# Mutational analysis of a minibinder against the ferric uptake regulation protein

The target was the bacterial ferric uptake regulation protein.

Target sequence: MHRTVADIESLLRARGFSLTPQRRAIVRSLAESGGHWTAAELHERVTGDYPLASRATVYSTLSLLRELGVVAAVPAPGGELRFDANPEPHQHFVCLRCGRLEDVPDGWFQVAVPDGARPAFEVQRFRVLAEGVCAGCATSG

Starting minibinder: QPIPLDIMLRIRIDPDTMTFEVENKNDPNLELALRARQGDRILQESSGPIVTVPWSKLKPDEKIIVDIFVRRNGKAILVVVVKQPVPPRPPR

Backbone model:
């Protein structure tokens, strides 16, 4: 379950951050989409409404939202990070031909940490990224 | 205080091989090692963070098990076990 725009704005205010028009646009784009955005794609979307929006504002906002657990970052082909507005743990498949990022069905990967290892370490995040060729690209070619 | 870990397992599915690679985003000084197996049968093992398994070694009806060994200063501190079905082999 992902957070609403209002919830995210409340978290930002609680951490002492101002809700500039640019920052609100970034939050709206993330919360209202189901997609996986690079910082560059998100910046391009925001500049549609705010032509002087800076890349620095986008990166700092994404970094903050990631710290707050609102977004997750997933590496994609080409080394670029894609940001997922669904912060719940789930796993992804990326097509090496077209770059499409898709959610893997729940339960495909089963992850366990043996009980005896827990006291020394806390696994905060474990992610799996499967890389291959999607069905669409495989039939095209 | 527990040490926080942010671990990514990458699985590349090629026509000839499956490649498993792991990294820890939180602490670049952690050493990671991988072992791929099906049941007790070891498919490939490495002292480093990457293993490559040819499709000829995979039995399609058994789950692939990837053991991720986390070491710090040469000492084993954690094992993460990942199980998955064998995916479809991609065409060339």
């Amino acid at each position: 379950m992902h957070r609403t725009v209002a919830d995210i704005e409340s978290l930002l205010r609680a951490r002492g951050f101002s809700l500039t028009p640019q920052r609100r646009a970034i939050v709206r784009s993330l919360a209202e989409s189901g997609g996986h955005w690079t910082a560059a794609e998100l910046h391009e979307r925001v500049t549609g409404d705010y032509p002087l929006a800076s890349r620095a504002t986008v990166y700092s906002t994404l970094s903050l939202l990631r710290e707050l657990g609102v977004v997750a970052a997933v590496p994609a082909p080409g080394g670029e990070l894609r940001f997922d507005a669904n912060p719940e743990p789930h796993q992804h498949f990326v097509c090496l031909r077209c770059g499409r990022l898709e959610d893997v069905p729940d339960g495909w990967f089963q992850v366990a940490v043996p009980d005896g290892a827990r006291p020394a370490f806390e696994v905060q995040r474990f992610r799996v990224l499967a890389e291959g060729v999607c069905a669409g690209c495989a039939t095209s070619g | 205080q527990p040490i926080p870990l942010d671990i990514m397992l990458r699985i590349r599915i090629d026509p000839d091989t499956m490649t498993f690679e792991v990294e820890n985003k939180n602490d670049p000084n952690l050493e990671l090692a991988l072992r791929a197996r099906q049941g007790d049968r070891i498919l490939q093992e490495s002292s480093g963070p990457i293993v490559t398994v040819p499709w000829s070694k995979l039995k399609p009806d058994e789950k692939i098990i990837v053991d991720i060994f986390v070491r710090r200063n040469g000492k084993a501190i954690l094992v993460v076990v990942v199980k998955q079905p064998v995916p479809p082999r991609p065409p060339r």

All structures and outcomes below were computational predictions, and none was measured in an assay.

## 1. Mutant I3E/P4L/V82I

I3E/P4L/V82I ranked lower than the starting design, and its binding mode could not be predicted reliably. In the binder's first strand, Ile3 had rested against the target's Phe121 and Pro4 against Gln124, while Val82 in the seventh strand had touched target Val111 and Phe126. A charge beside Phe121 may have been costly, but the mutations were not tested separately.

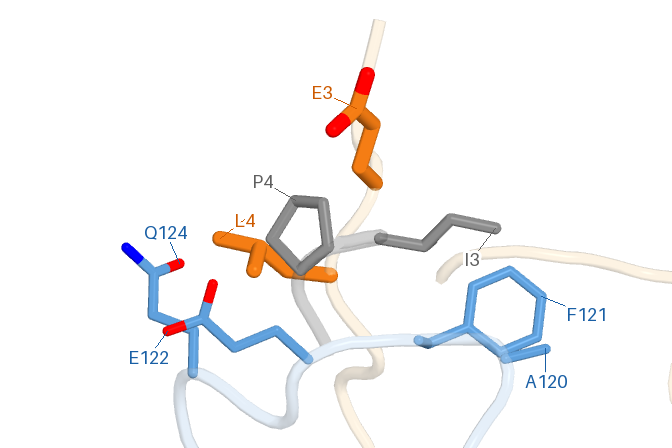
I3E and P4L near target Ala120, Phe121, Glu122 and Gln124, with old side chains in gray, new ones in orange and target residues in blue. Only one of the repeated predictions is pictured each time, with dashes for its possible hydrogen bonds; the discussion ignores those that don't recur across predictions.

## 2. Mutant L9Q

L9Q was computed to be unfavorable, leaving no dependable model of the complex. Binder Leu9 had formed backbone hydrogen bonds with target Arg127 and Leu129 and packed against Val128. Glutamine could make the same backbone bonds, so its polar side chain was the likely problem.

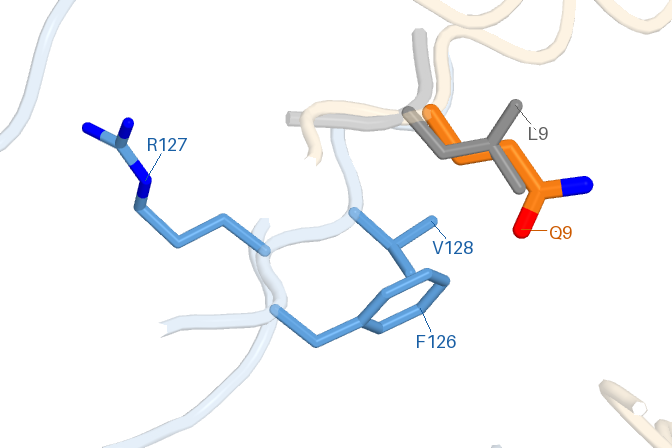
L9Q beside target Phe126, Arg127 and Val128.

## 3. Mutant I7N

With I7N, the design ranked far lower and its placement became uncertain. Binder Ile7 had paired through its backbone with target Arg125 and Arg127 while contacting Phe126. Asparagine is polar and less suited to a strand, so it probably compromised both roles.

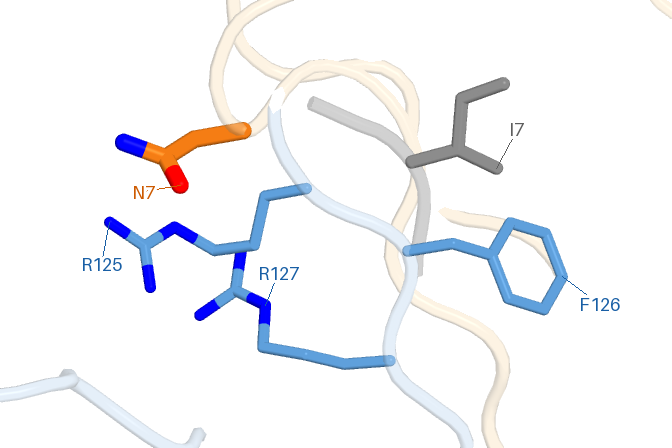
I7N, overlaid on the earlier pose, with target Arg125, Phe126 and Arg127.

## 4. Mutant P4E/L9R/R12Q

P4E/L9R/R12Q was computed to be strongly unfavorable, and no reliable complex emerged. The three binder residues had contacted target Gln124, Val128 and Leu96, respectively. Placing a charge against nonpolar Val128 was a plausible cause, consistent with L9Q, although the other mutations may have contributed.

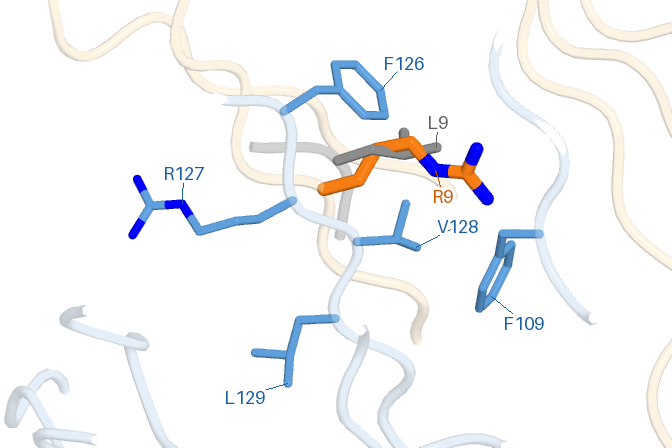
L9R, superimposed on the earlier pose, near target Phe109, Phe126 and Val128.

## 5. Mutant D40G/I65T/V80L

D40G/I65T/V80L ranked higher and was carried forward as the best design so far. Binder positions 40 and 65 had no persistent target contact before or after. In the seventh strand, Val80 had touched target Phe126, and the longer Leu80 also reached Val113. Elsewhere, binder Val70 gained a contact with Phe121 and Asn26 a hydrogen bond to Gln124. Fuller hydrophobic packing may have helped, but no mutation could be credited alone.

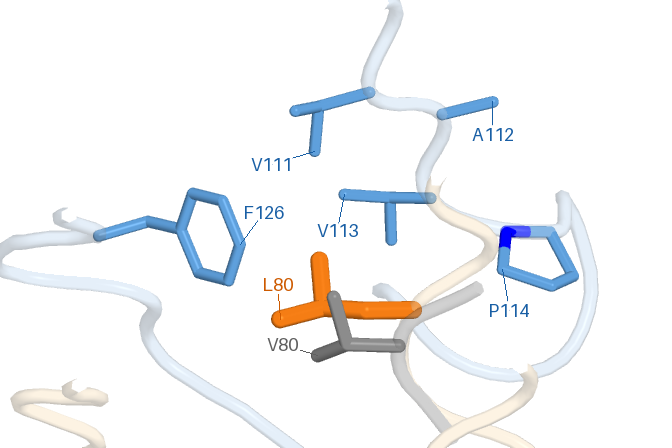
V80L among target Val111, Val113 and Phe126.

## 6. Mutant R12N/L80E/Q84R

R12N/L80E/Q84R ranked below the best design so far. Binder Glu80 gave up leucine's packing against target Val113 and Phe126, making only a backbone hydrogen bond to Ala112, while binder Val81 lost its own bond to that residue. Asn12 only grazed target Leu96, and position 84 traded Phe109 for Trp108. A carboxylate probably suited the nonpolar patch poorly.

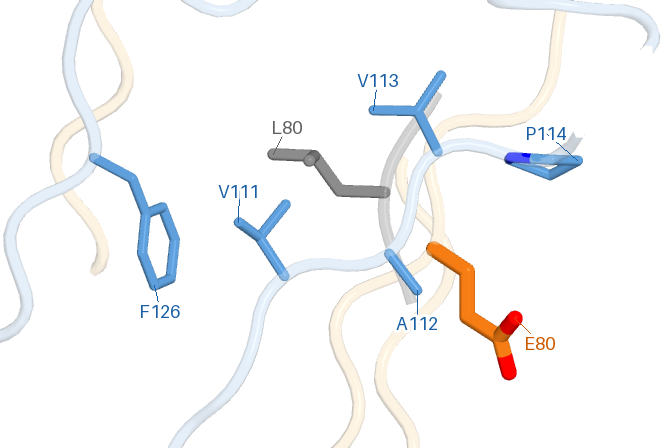
L80E near target Ala112, Val113 and Phe126.

## 7. Mutant P2K/M8F/I77T

P2K/M8F/I77T was computed to be favorable, and all three mutations joined the best design so far. In the binder's N-terminal loop, Pro2 had touched only target Phe121, whereas Lys2 lay along Pro119 through Glu122 and hydrogen-bonded to the Arg118 backbone. Phe8 kept methionine's contact with target Arg127 and added Leu129, and Thr77 still touched Phe121. The long lysine and broad aromatic ring each covered more of the target, which may together explain the gain.

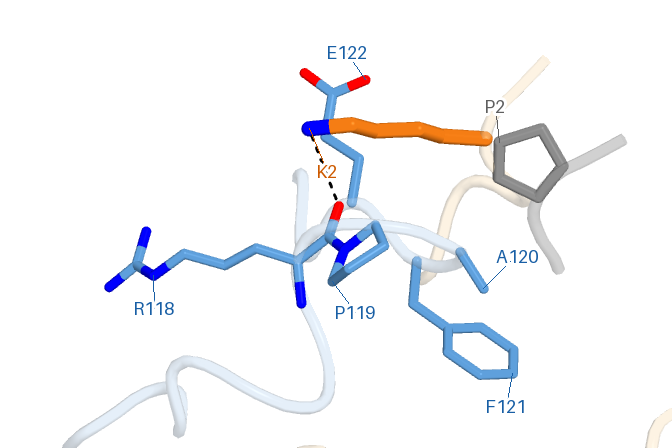
P2K alongside target Arg118 through Glu122.

## 8. Mutant F8N/L9K/L80F

The combination F8N/L9K/L80F ranked lower. Binder Asn8 lost target Leu129 and scarcely reached Arg127, and Asp6 lost its salt bridge to that arginine. Lys9 retained leucine's contacts but brought a charge to target Phe126 and Val128. Phe80 added Val111 and Val113 to leucine's contacts with Val123 and Phe126. Any benefit from that wider packing was apparently outweighed by the polar mutations.

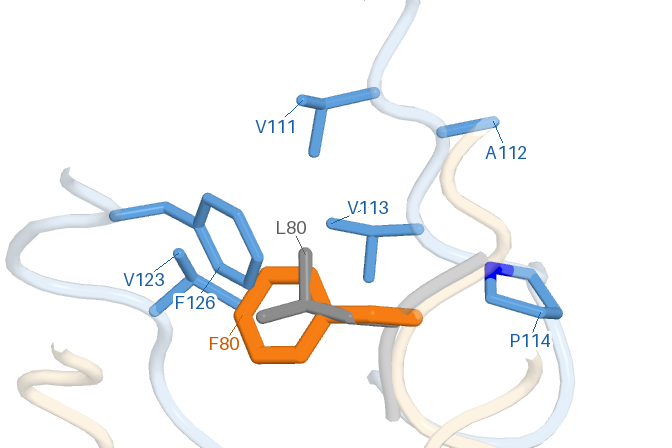
L80F among target Val111, Val113, Val123 and Phe126.

## 9. Mutant P90S

P90S ranked higher, making this mutant the best design so far. In the binder's C-terminal loop, Ser90 touched target Val133 just as proline had. Neighboring Pro91 now packed there too, while binder Asp6 lost a salt bridge to target Arg125. Greater flexibility may have let the tail settle, though the contacts did not clearly account for the result.

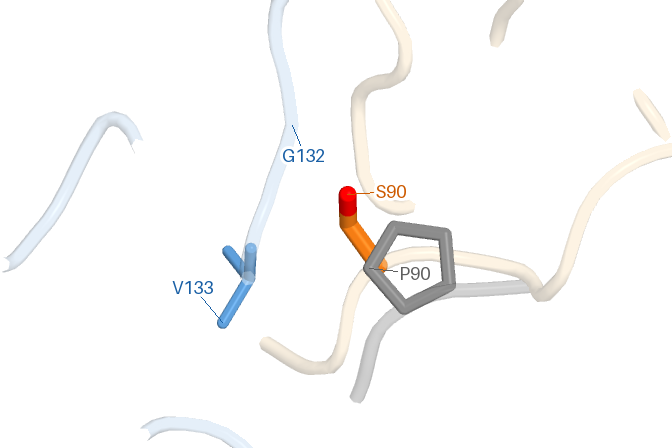
P90S next to target Gly132 and Val133.

## 10. Mutant K2Y/D6R/K25L

K2Y/D6R/K25L left the ranking essentially unchanged and was not retained. Binder Tyr2 lost the hydrogen bond to target Arg118 and only brushed Pro119 and Ala120. Arg6 gave up aspartate's salt bridge to target Arg127 and placed a like charge near Arg125, and position 25 lost a marginal contact with Arg127. The contacts did not explain this tolerance, but the lost polar interactions appeared dispensable.

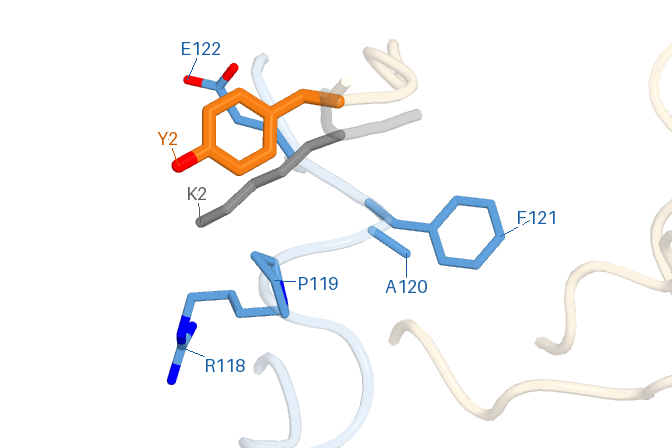
K2Y beside target Arg118 through Glu122.

## 11. Mutant P91R

The single mutation P91R was computed to be unfavorable. Binder Pro91 had packed against target Val133 and Ala138, whereas arginine made no lasting contact. The compact, nonpolar ring presumably fitted this small hydrophobic surface better than a long, charged chain.

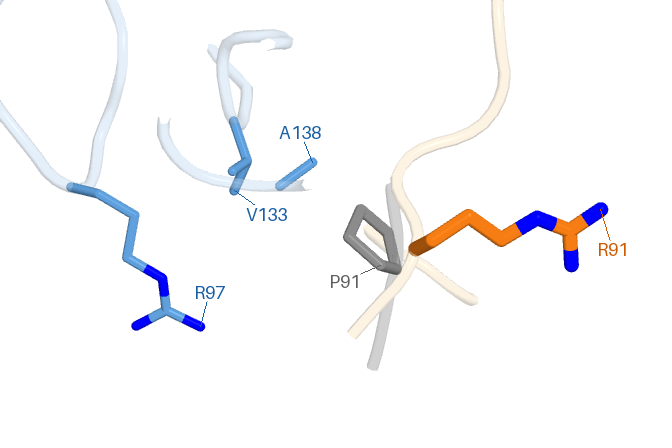
P91R near target Arg97, Val133 and Ala138.

## 12. Mutant I3N/R10H/R12K

I3N/R10H/R12K ranked lower than the best design so far. Binder Asn3 preserved the backbone bonds to target Ala120 and Glu122 but set a polar group against Phe121. His10 exchanged arginine's salt bridge with target Glu131 for a hydrogen bond and also touched Leu129, while Lys12 lost Leu96. Any of these changes could have lowered the predicted binding.

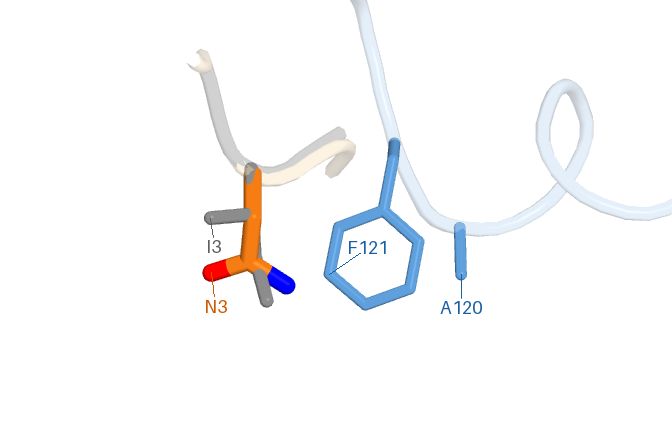
I3N with target Ala120 and Phe121.

## 13. Mutant I3N/F8T/I13P

A much lower rank followed I3N/F8T/I13P. Binder Asn3 added a hydrogen bond to the target's Ala120 backbone, but Thr8 lost Leu129 and nearly all contact with Arg127. Pro13 lost the backbone hydrogen bond that isoleucine had made with target Glu131. Proline has no amide hydrogen and distorts strands, so it may have frayed this end of the pairing.

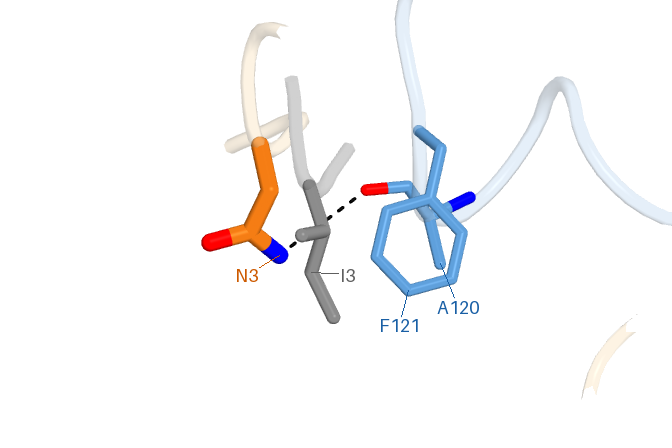
I3N against target Ala120 and Phe121.

## 14. Mutant F8L/V79P/P87A

F8L/V79P/P87A also ranked far lower. Binder Val79 had packed against target Ala117 and Phe121, but Pro79 merely skimmed Pro114. Leu8 kept target Arg127 without reaching Leu129, and Ala87 lost a faint contact with Trp108. Binder Leu78 also parted from Pro114, suggesting that proline disturbed the seventh strand beyond its own position.

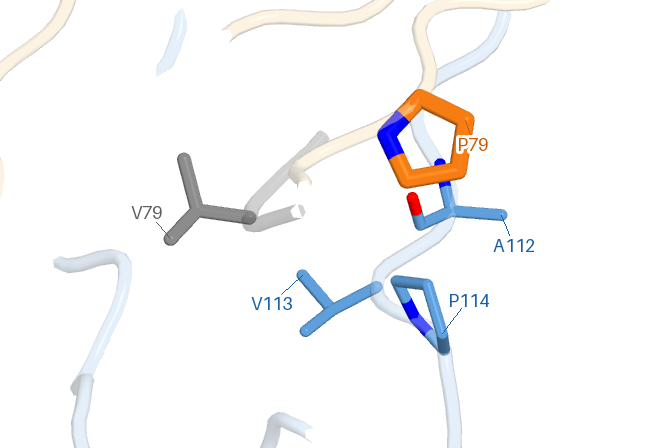
V79P near target Ala112, Val113 and Pro114, with the earlier binder overlaid on the new pose.

## 15. Mutant F8S/R10S/V82A

Introducing F8S/R10S/V82A was computed to be unfavorable. Binder Ser8 hydrogen-bonded to target Arg127 in place of the ring's packing on Arg127 and Leu129. Ser10 lost both packing and the salt bridge with Glu131, although Ala82 still touched Phe126. The three smaller side chains probably covered too little of the target.

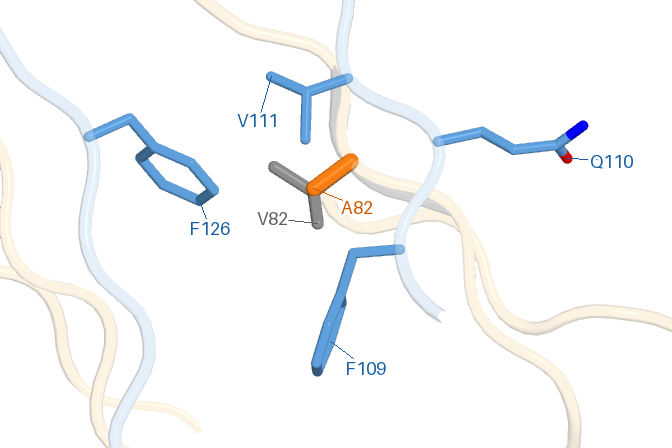
V82A near target Phe109, Val111 and Phe126.

## 16. Mutant F8L/I11D/L80E

F8L/I11D/L80E ranked far lower, and the complex could not be modelled with confidence. Binder Phe8 had covered target Arg127 and Leu129, Ile11 had packed against Phe109 and Val128, and Leu80 against Val123 and Phe126. Burying carboxylates at the latter two sites would be costly, since they would shed water without finding charged partners.

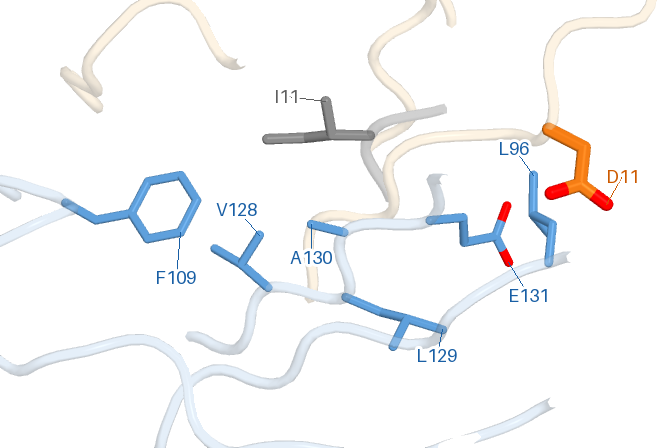
I11D, overlaid on the earlier pose, near target Leu96, Phe109 and Val128.

## 17. Mutant L9A/V82P/Q84E

L9A/V82P/Q84E was computed to be highly unfavorable, and the binder shifted on the target. Binder Ala9 kept its backbone bonds to target Arg127 and Leu129 but lost leucine's packing on Phe126 and Val128. Position 82 moved from Phe126 to Phe109, which Glu84 no longer contacted. Reduced packing and a proline within the seventh strand may both have contributed.

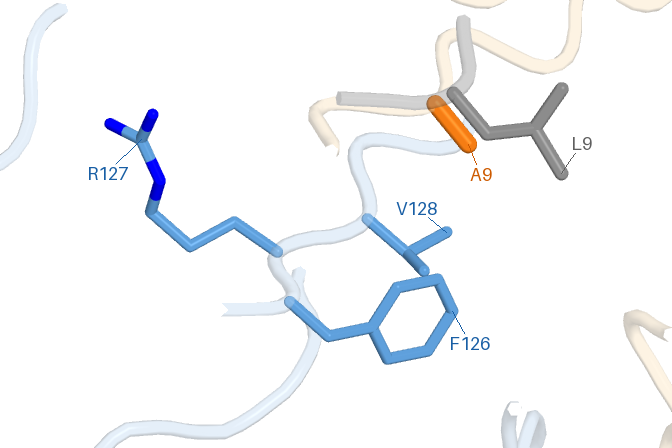
L9A beside target Phe126, Arg127 and Val128.

## The best design and the target's preferences

The best design overall was the P90S mutant, which carried P2K/M8F/D40G/I65T/I77T/V80L/P90S in total. It ranked far higher than the starting design and had a confidently predicted interface.

Final sequence: QKIPLDIFLRIRIDPDTMTFEVENKNDPNLELALRARQGGRILQESSGPIVTVPWSKLKPDEKITVDIFVRRNGKATLVLVVKQPVPPRSPR

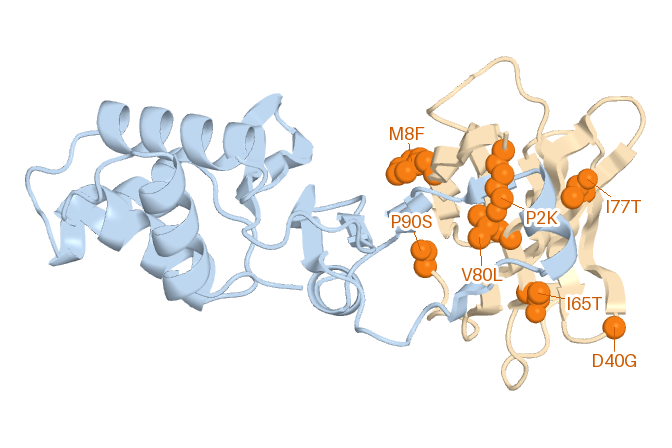
The final complex, with the target in pale blue, the binder in pale orange and side chains that differ from the start as orange spheres.

The predictions favored a binder that paired through its backbone along two target segments: binder residues 3–13 with Ala120–Glu131, and binder Val81 and Lys83 with Ala112 and Gln110. They also favored hydrophobic side chains at binder positions 3, 5, 7, 9, 11, 79, 80 and 82, covering target Phe109, Phe121, Val123, Phe126 and Val128. Single mutations supported this most directly for Ile7 and Leu9.

Around this core, the predictions favored Ser90 and Pro91 near target Val133. With less certainty, they favored an aromatic ring at binder position 8 over Arg127 and Leu129, and arginine at position 10 opposite Glu131. Binder positions 2 and 6 appeared more tolerant. The changes to avoid were polar or charged residues on the hydrophobic face, truncation of well-packed side chains, and new prolines in either pairing strand, although most of these were tested only in combination.